The target is a DUF6916 domain-containing protein from Pseudoalteromonas.

Target sequence: MEKFNYDNLLGIVGSKAKVSAEQGGTELTIDAVERTSLHGNQWDAFCVVMKGSEDCPLMQGTYTLKHDAFDSVELLISPNSSTEYEIHVSRKIAN

Starting antibody Fv, numbered sequentially along each chain: VH: QVQLVQSGAEVKKPGSSVKVSCKAFGGSINNFAISWVRQAPGQGLEWMGRIIPLRGTTNYAQKFQGRVTLIADKSTNTAYMELSSLRSEDTAVYYCAGLYNTLPLPLIAIWGQGTMVTVSS VL: DIQMTQSPSSLSASVGDRVTITCRASQGIQFSLAWYQQKPEKAPKSLIYAADFLLSGVPSRFSGSGSGTDFTLTISSLQPEDFATYYCQQYDDFPRTFGGGTKVEIK

Here is the predicted structure of the unmutated complex.
Amino acid sequence: MEKFNYDNLLGIVGSKAKVSAEQGGTELTIDAVERTSLHGNQWDAFCVVMKGSEDCPLMQGTYTLKHDAFDSVELLISPNSSTEYEIHVSRKIAN
Amino acid sequence: QVQLVQSGAEVKKPGSSVKVSCKAFGGSINNFAISWVRQAPGQGLEWMGRIIPLRGTTNYAQKFQGRVTLIADKSTNTAYMELSSLRSEDTAVYYCAGLYNTLPLPLIAIWGQGTMVTVSS
Amino acid sequence: DIQMTQSPSSLSASVGDRVTITCRASQGIQFSLAWYQQKPEKAPKSLIYAADFLLSGVPSRFSGSGSGTDFTLTISSLQPEDFATYYCQQYDDFPRTFGGGTKVEIK
């Protein structure tokens, strides 16, 4: 059962997730979870907006995210600024 | 590879000011978040404040608000901490500590060697 | 300000011992906690961020755990070079605050 889903993430807005790559890590706060325009009959789609520290800006890349609500997942994180990031998820709905 | 090197020890009189430098080697000061931490003789560590050199933004502990100024000079690749209205209680070793992002990650946490500031009459 | 309480303030141990140091925050800080090692007359050295994230170059005998208010630094098999003072620090909110330190001494 995929735990990194829209409803679970809404339940933890405001909490921190650990974010790591091979050599290091940081923390991001889950700021918002929104349905995207792709969401509908064919796609389960959403965007997670995350906030980080000015001290530790992240570059775009694939990171491991950890939180008790979803355990561990690898996701592409795209920066909007030095402190704001987006994660886009799209999952095809089975026919 | 990345280093923070601080200026030498200073002896100051009460009521004067001190300015401690923290020069970055092996990378641009703009890629750091610089914290300043002091340690009085035989005591623990005390956080004073932090600067983001790229943006010039600062945050100070309230205990030091109004007496401390954090500065970054991009042209010399150096951060500075200035403490005014010195008292004997300000006698301490002053450290700069930096987080320097290497791409794609990790964070690097490094410390300068410390600067002894002695305030005596 | 978030107060950080370390215990014990000092301990004596032998090479090879398992050493555990605790740190308690006066309010929840989730996992925004770092650990530092400081040897006499030296600058501190960063060991752990995010409660359990071991920095590159830090020996694997060091580990961290905890979340919320209670945190632990563990040295699984103490080595001669580990005799030092250890500090925790929270970075959940400003000002950043340190624990009072734990001095690890030779028994």

All structures and effects of mutations were computed, not measured by experiment.

## Mutant 1: light-chain Phe53→Glu

Light-chain Phe53, in CDR-L2, lay against target Gly24 and Gly25. With Phe53→Glu engineered in, the antibody was predicted to be a tighter partner, and this mutant became the parent, the design on which further mutations were made. The glutamate formed a salt bridge with target Lys18, while light-chain Tyr49 gained a hydrogen bond to the backbone of target Gly25. Pairing an acid with the lysine probably contributed to the gain.

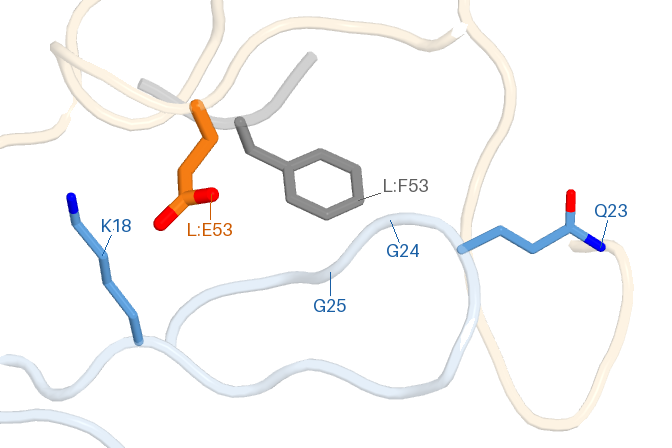
Light-chain Phe53→Glu beside target Lys18, Gly24 and Gly25, with the old side chain gray, the new one orange and target residues blue. In every panel, a dashed line is a polar contact in that particular model; the text follows the consensus of the predictions, so the two can differ.

## Mutant 2: light-chain Ala50→Leu

Light-chain Ala50, in CDR-L2, made a backbone hydrogen bond to target Lys18. Assessed computationally, Ala50→Leu outperformed the parent and was carried forward. Leucine kept that bond and reached target Gly25, Thr26 and Glu27. The added packing apparently outweighed two losses: the salt bridge from light-chain Glu53, and the contacts of light-chain Tyr91 with target Glu27.

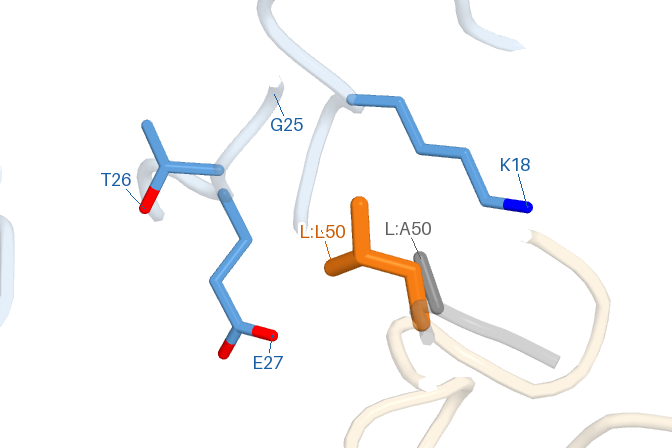
Light-chain Ala50→Leu with target Lys18, Gly25, Thr26 and Glu27.

## Mutant 3: heavy-chain Pro106→Leu and light-chain Phe31→Ile

In the parent, heavy-chain Pro106 (CDR-H3) had no consistent contact, while light-chain Phe31 (CDR-L1) touched target Lys16, Ala17, Lys18 and Glu27. The double change helped predicted binding, and both mutations were kept.

The leucine met target Gln23, and the isoleucine retained only the two lysines. Light-chain Glu53 regained its salt bridge, although light-chain Leu50 lost its backbone hydrogen bond and heavy-chain Leu105 left target Ala21 and Thr26. The new packing or the restored charge pair may have helped, but neither mutation was tested alone.

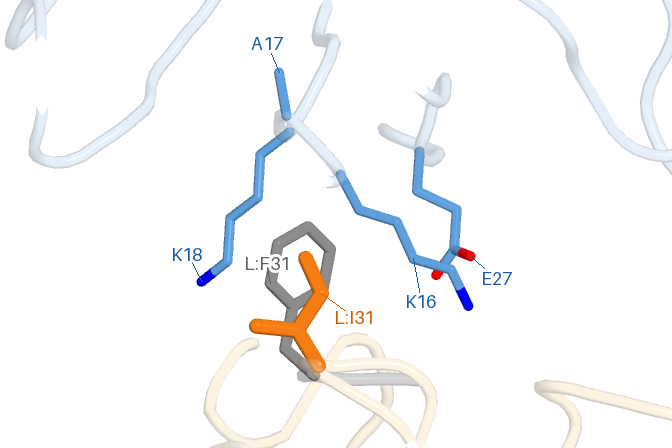
Light-chain Phe31→Ile with target Lys16, Ala17, Lys18 and Glu27.

## Mutant 4: light-chain Asp92→Leu

Light-chain Asp92, in CDR-L3, formed a salt bridge with target Lys16. The prediction placed Asp92→Leu far below the parent, which was retained. The mutant could not be positioned reliably on the target, so its contacts were unknown. Leucine cannot balance a lysine's charge, making loss of the salt bridge a likely cause.

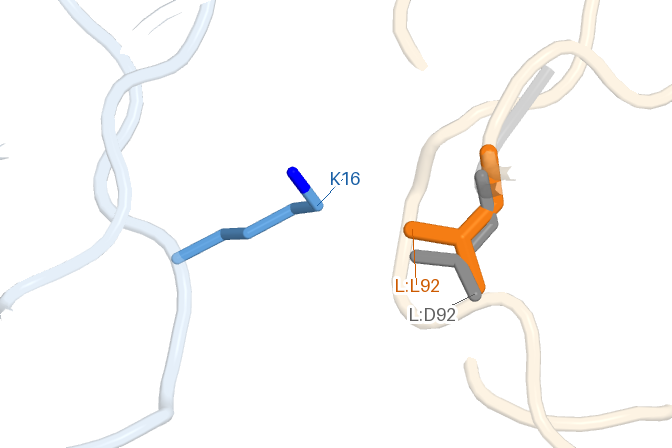
Light-chain Asp92→Leu with target Lys16.

## Mutant 5: heavy-chain Leu105→Phe

Heavy-chain Leu105, in CDR-H3, nestled among target Ser20, Gly24, Gly25, Leu58 and Tyr63. In the Leu105→Phe mutant, modelled recognition of the target about equalled the parent's, and leucine stayed. The ring touched only target Gln23. The contacts did not explain why giving up so much packing cost so little.

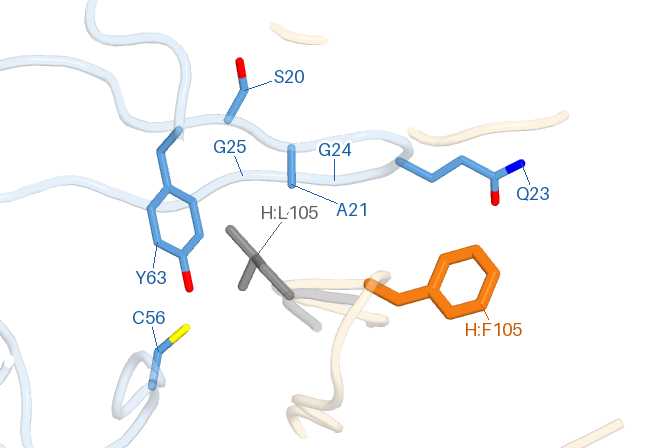
Heavy-chain Leu105→Phe with target Ser20, Gln23, Gly24, Gly25 and Tyr63.

## Mutant 6: light-chain Leu50→Tyr

Light-chain Leu50 rested against target Lys18, Thr26 and Glu27. With Leu50→Tyr, expected affinity fell sharply, and the mutation was dropped. Tyrosine kept those neighbours and added hydrogen bonds to the backbone of target Gly25 and Thr26, so the contacts alone did not account for the fall. The ring may have been too bulky for a place that suited leucine.

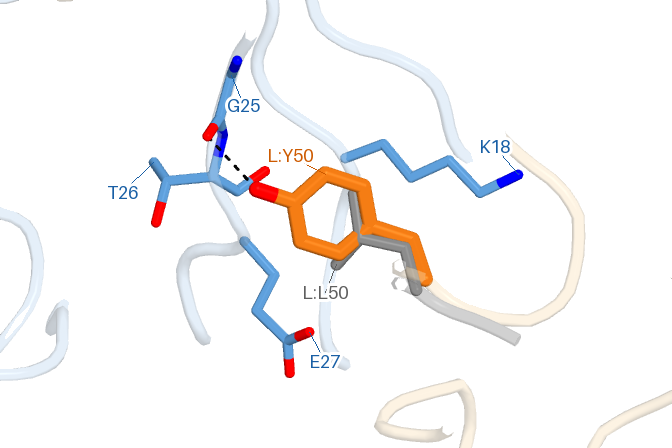
Light-chain Leu50→Tyr with target Lys18, Gly25, Thr26 and Glu27.

## Mutant 7: heavy-chain Leu106→Phe

Heavy-chain Leu106 leaned on target Gln23. With Leu106→Phe built in, the antibody was predicted to be an essentially unchanged partner, so the parent stood. Phenylalanine touched the same glutamine, and heavy-chain Leu105 picked up target Ala21. The larger side chain seemingly found little extra surface to cover.

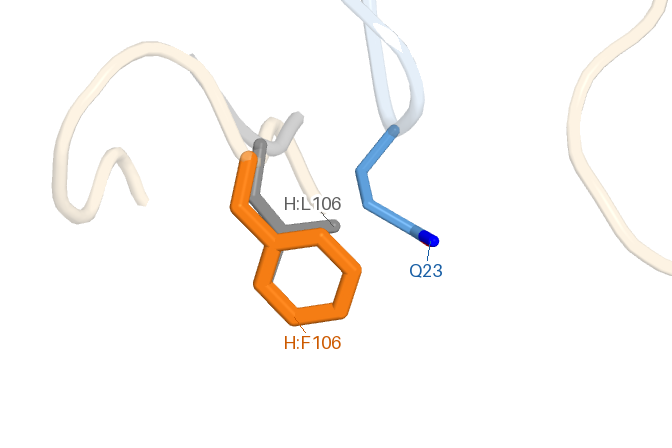
Heavy-chain Leu106→Phe with target Gln23.

## Mutant 8: heavy-chain Leu106→Lys and light-chain Leu50→Asn

Heavy-chain Leu106 contacted target Gln23, and light-chain Leu50 contacted target Lys18, Thr26 and Glu27. When modelled, the double mutant greatly underperformed the parent and was discarded. No dependable arrangement of the complex emerged. The polar asparagine may have given up useful packing, or the lysine may have brought an unfavorable charge; their effects could not be separated.

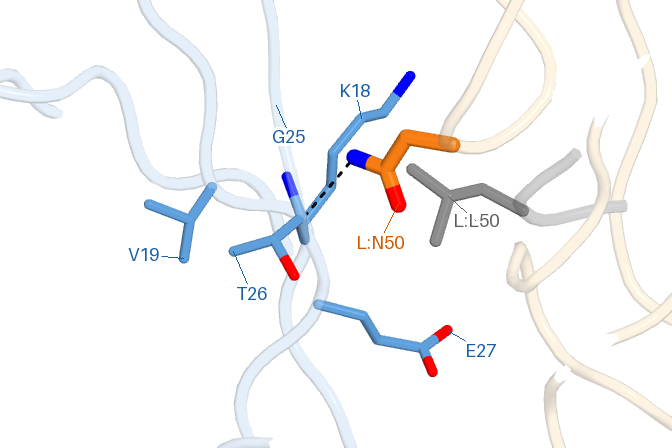
Light-chain Leu50→Asn with target Lys18, Val19, Gly25, Thr26 and Glu27.

## Mutant 9: heavy-chain Leu107→Ile

Heavy-chain Leu107, in CDR-H3, only grazed target Gln23, Gly24, Gly25 and Cys56. The Leu107→Ile change was roughly neutral for predicted binding and was not adopted. Isoleucine settled against target Cys56. Exchanging hydrophobic isomers at so light a contact probably altered little.

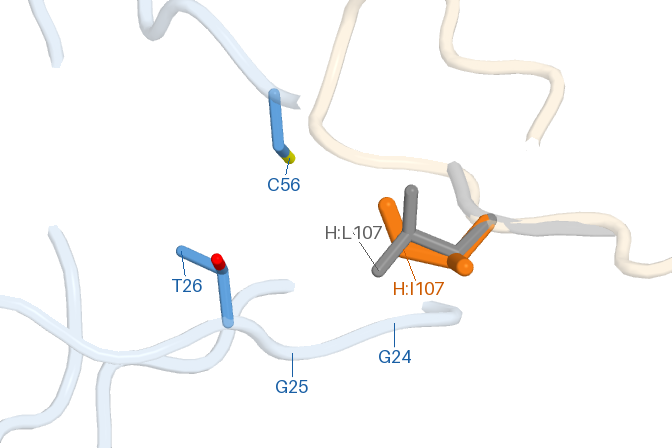
Heavy-chain Leu107→Ile with target Gly24, Gly25, Thr26 and Cys56.

## Mutant 10: heavy-chain Asn101→Gln

Heavy-chain Asn101, in CDR-H3, hydrogen-bonded to the backbone of target Pro57. Computation put Asn101→Gln about level with the parent, which remained in place. Glutamine preserved the bond and also touched target Cys56, suggesting that either amide could do the job.

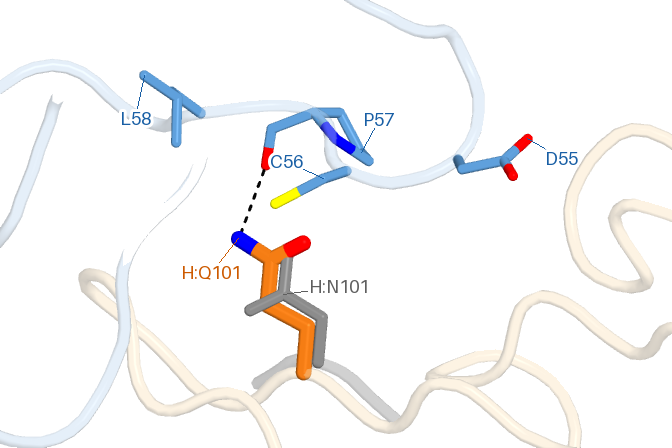
Heavy-chain Asn101→Gln with target Asp55, Cys56, Pro57 and Leu58.

## Mutant 11: light-chain Gln30→Glu

Light-chain Gln30, in CDR-L1, lay along target Ser15 and Lys16 and hydrogen-bonded to the backbone of target Gly14 and Lys16. In the Gln30→Glu mutant, predicted recognition was far poorer than in the parent, and glutamine stayed.

Glutamate held on only to target Lys16. Contacts also shifted in CDR-H3, where heavy-chain Leu105 left target Gly24, Gly25 and Leu58. A glutamine side chain can both donate and accept hydrogen bonds, whereas charged glutamate only accepts them. The target backbone probably needed that donor, and a nearby lysine did not make an acid suitable.

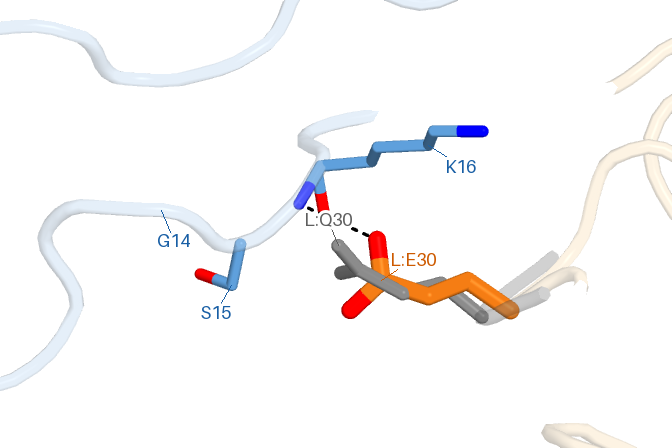
Light-chain Gln30→Glu with target Gly14, Ser15 and Lys16.

## Mutant 12: heavy-chain Leu106→Asp

Heavy-chain Leu106 had target Gln23 as its partner. With Leu106→Asp introduced, the antibody was expected to bind about as tightly as the parent, which was kept. Aspartate still touched the glutamine, and the backbone of heavy-chain Pro104 gained a hydrogen bond to target Tyr63. Since leucine, phenylalanine and aspartate fared alike, this position apparently did not depend on hydrophobic packing.

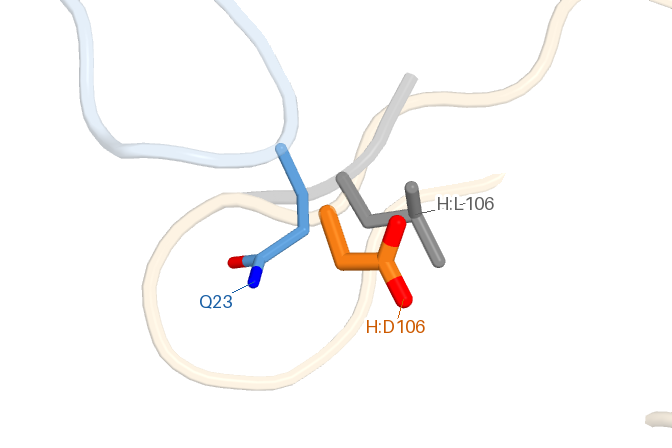
Heavy-chain Leu106→Asp with target Gln23.

## Mutant 13: heavy-chain Leu105→Ile

Heavy-chain Leu105 sat against target Ser20, Gly24, Gly25, Leu58 and Tyr63. In the calculations, Leu105→Ile performed much like the parent and was not carried forward. Isoleucine touched only target Gln23, which heavy-chain Leu106 released. Heavy-chain Asn101 moved its hydrogen bond from the backbone of target Pro57 to that of Asp55, and heavy-chain Pro104 reached target Glu22. CDR-H3 may therefore have had several comparable ways to sit.

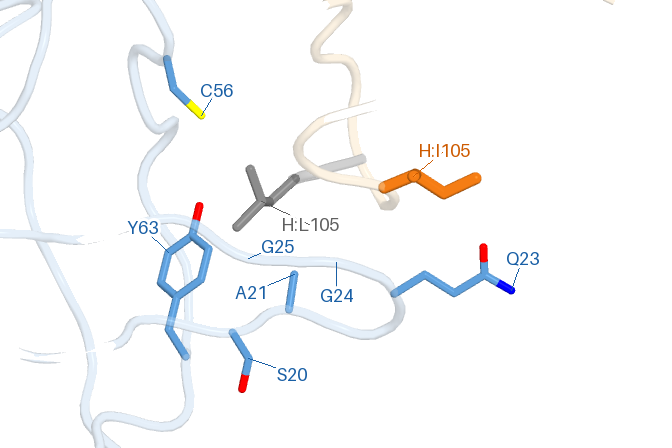
Heavy-chain Leu105→Ile with target Ser20, Gln23, Gly24, Gly25 and Tyr63.

## Mutant 14: heavy-chain Ala33→Arg and light-chain Leu50→Trp

Heavy-chain Ala33, in CDR-H1, touched target Asp55, while light-chain Leu50 touched target Lys18, Thr26 and Glu27. The paired change severely hurt predicted binding and was rejected. The modelling gave no trustworthy placement from which to read contacts. Both replacements were much larger, so crowding was plausible, although neither could be blamed alone.

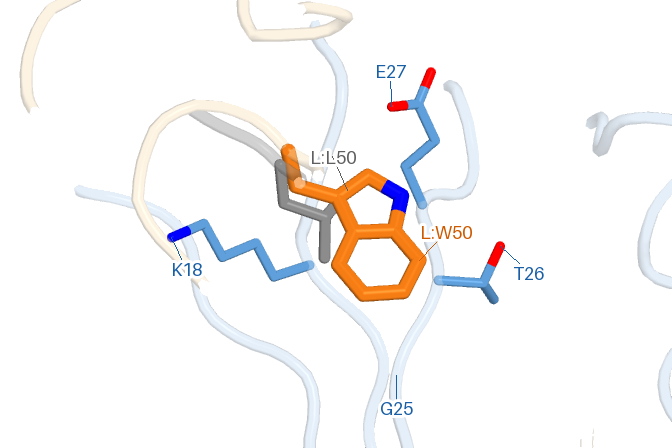
Light-chain Leu50→Trp, laid onto the parent's pose, with target Lys18, Gly25, Thr26 and Glu27.

## Mutant 15: light-chain Asp92→Lys

Light-chain Asp92 paired its negative charge with target Lys16. Modelling placed Asp92→Lys far below the parent, so aspartate stayed. The new lysine found no stable partner, and light-chain Ser32 lost its hydrogen bond to target Lys16. Repulsion may have contributed, but uncharged leucine had also fared poorly here, pointing to the missing salt bridge as the shared cause.

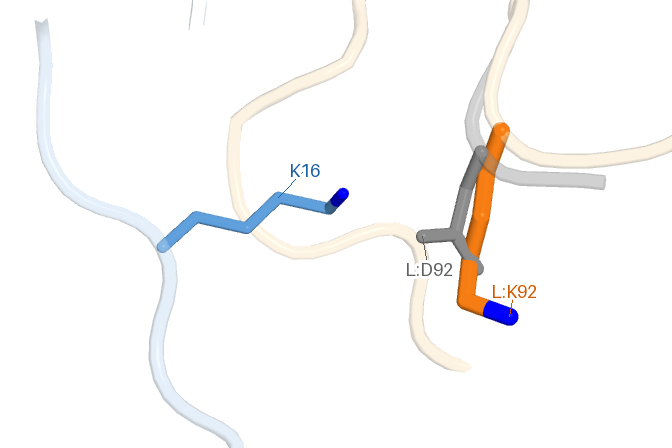
Light-chain Asp92→Lys with target Lys16.

## The resulting design and its lessons

The best design overall was mutant 3, carrying light-chain Phe31→Ile, Ala50→Leu and Phe53→Glu together with heavy-chain Pro106→Leu. It was predicted to bind far better than the starting antibody, and its interface was modelled with confidence.

Final sequence: VH: QVQLVQSGAEVKKPGSSVKVSCKAFGGSINNFAISWVRQAPGQGLEWMGRIIPLRGTTNYAQKFQGRVTLIADKSTNTAYMELSSLRSEDTAVYYCAGLYNTLPLLLIAIWGQGTMVTVSS VL: DIQMTQSPSSLSASVGDRVTITCRASQGIQISLAWYQQKPEKAPKSLIYLADELLSGVPSRFSGSGSGTDFTLTISSLQPEDFATYYCQQYDDFPRTFGGGTKVEIK

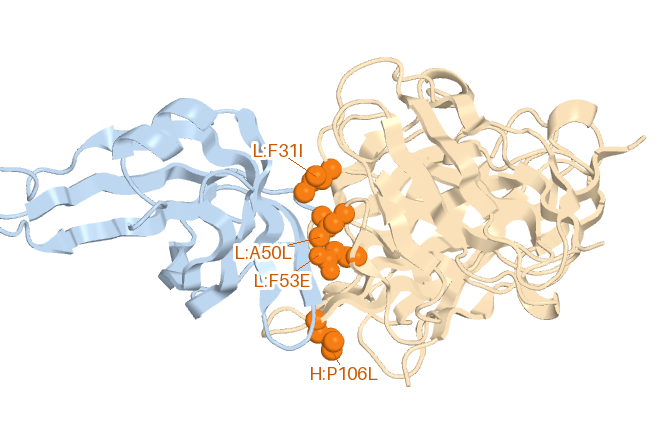
The whole final complex, with the target pale blue, the antibody pale orange and side chains that differ from the start as orange spheres.

The predictions favored light-chain acids facing the target's lysines: Asp92 opposite target Lys16, and Glu53 alongside Asp52 opposite target Lys18. They also favored a neutral amide at light-chain position 30, bonded to the target backbone, and a medium-sized aliphatic side chain at light-chain position 50, where leucine surpassed both alanine and tyrosine.

Heavy-chain Arg50 and light-chain Arg96 formed salt bridges with target Asp55 in both the starting and final models, though neither was tested by mutation. Heavy-chain positions 101, 105, 106 and 107 tolerated the single mutations tried, without clear gain.

The changes to avoid, by these predictions, were removing or reversing the charge of light-chain Asp92, turning light-chain Gln30 into an acid, and placing tyrosine, or perhaps any bulky aromatic residue, at light-chain position 50.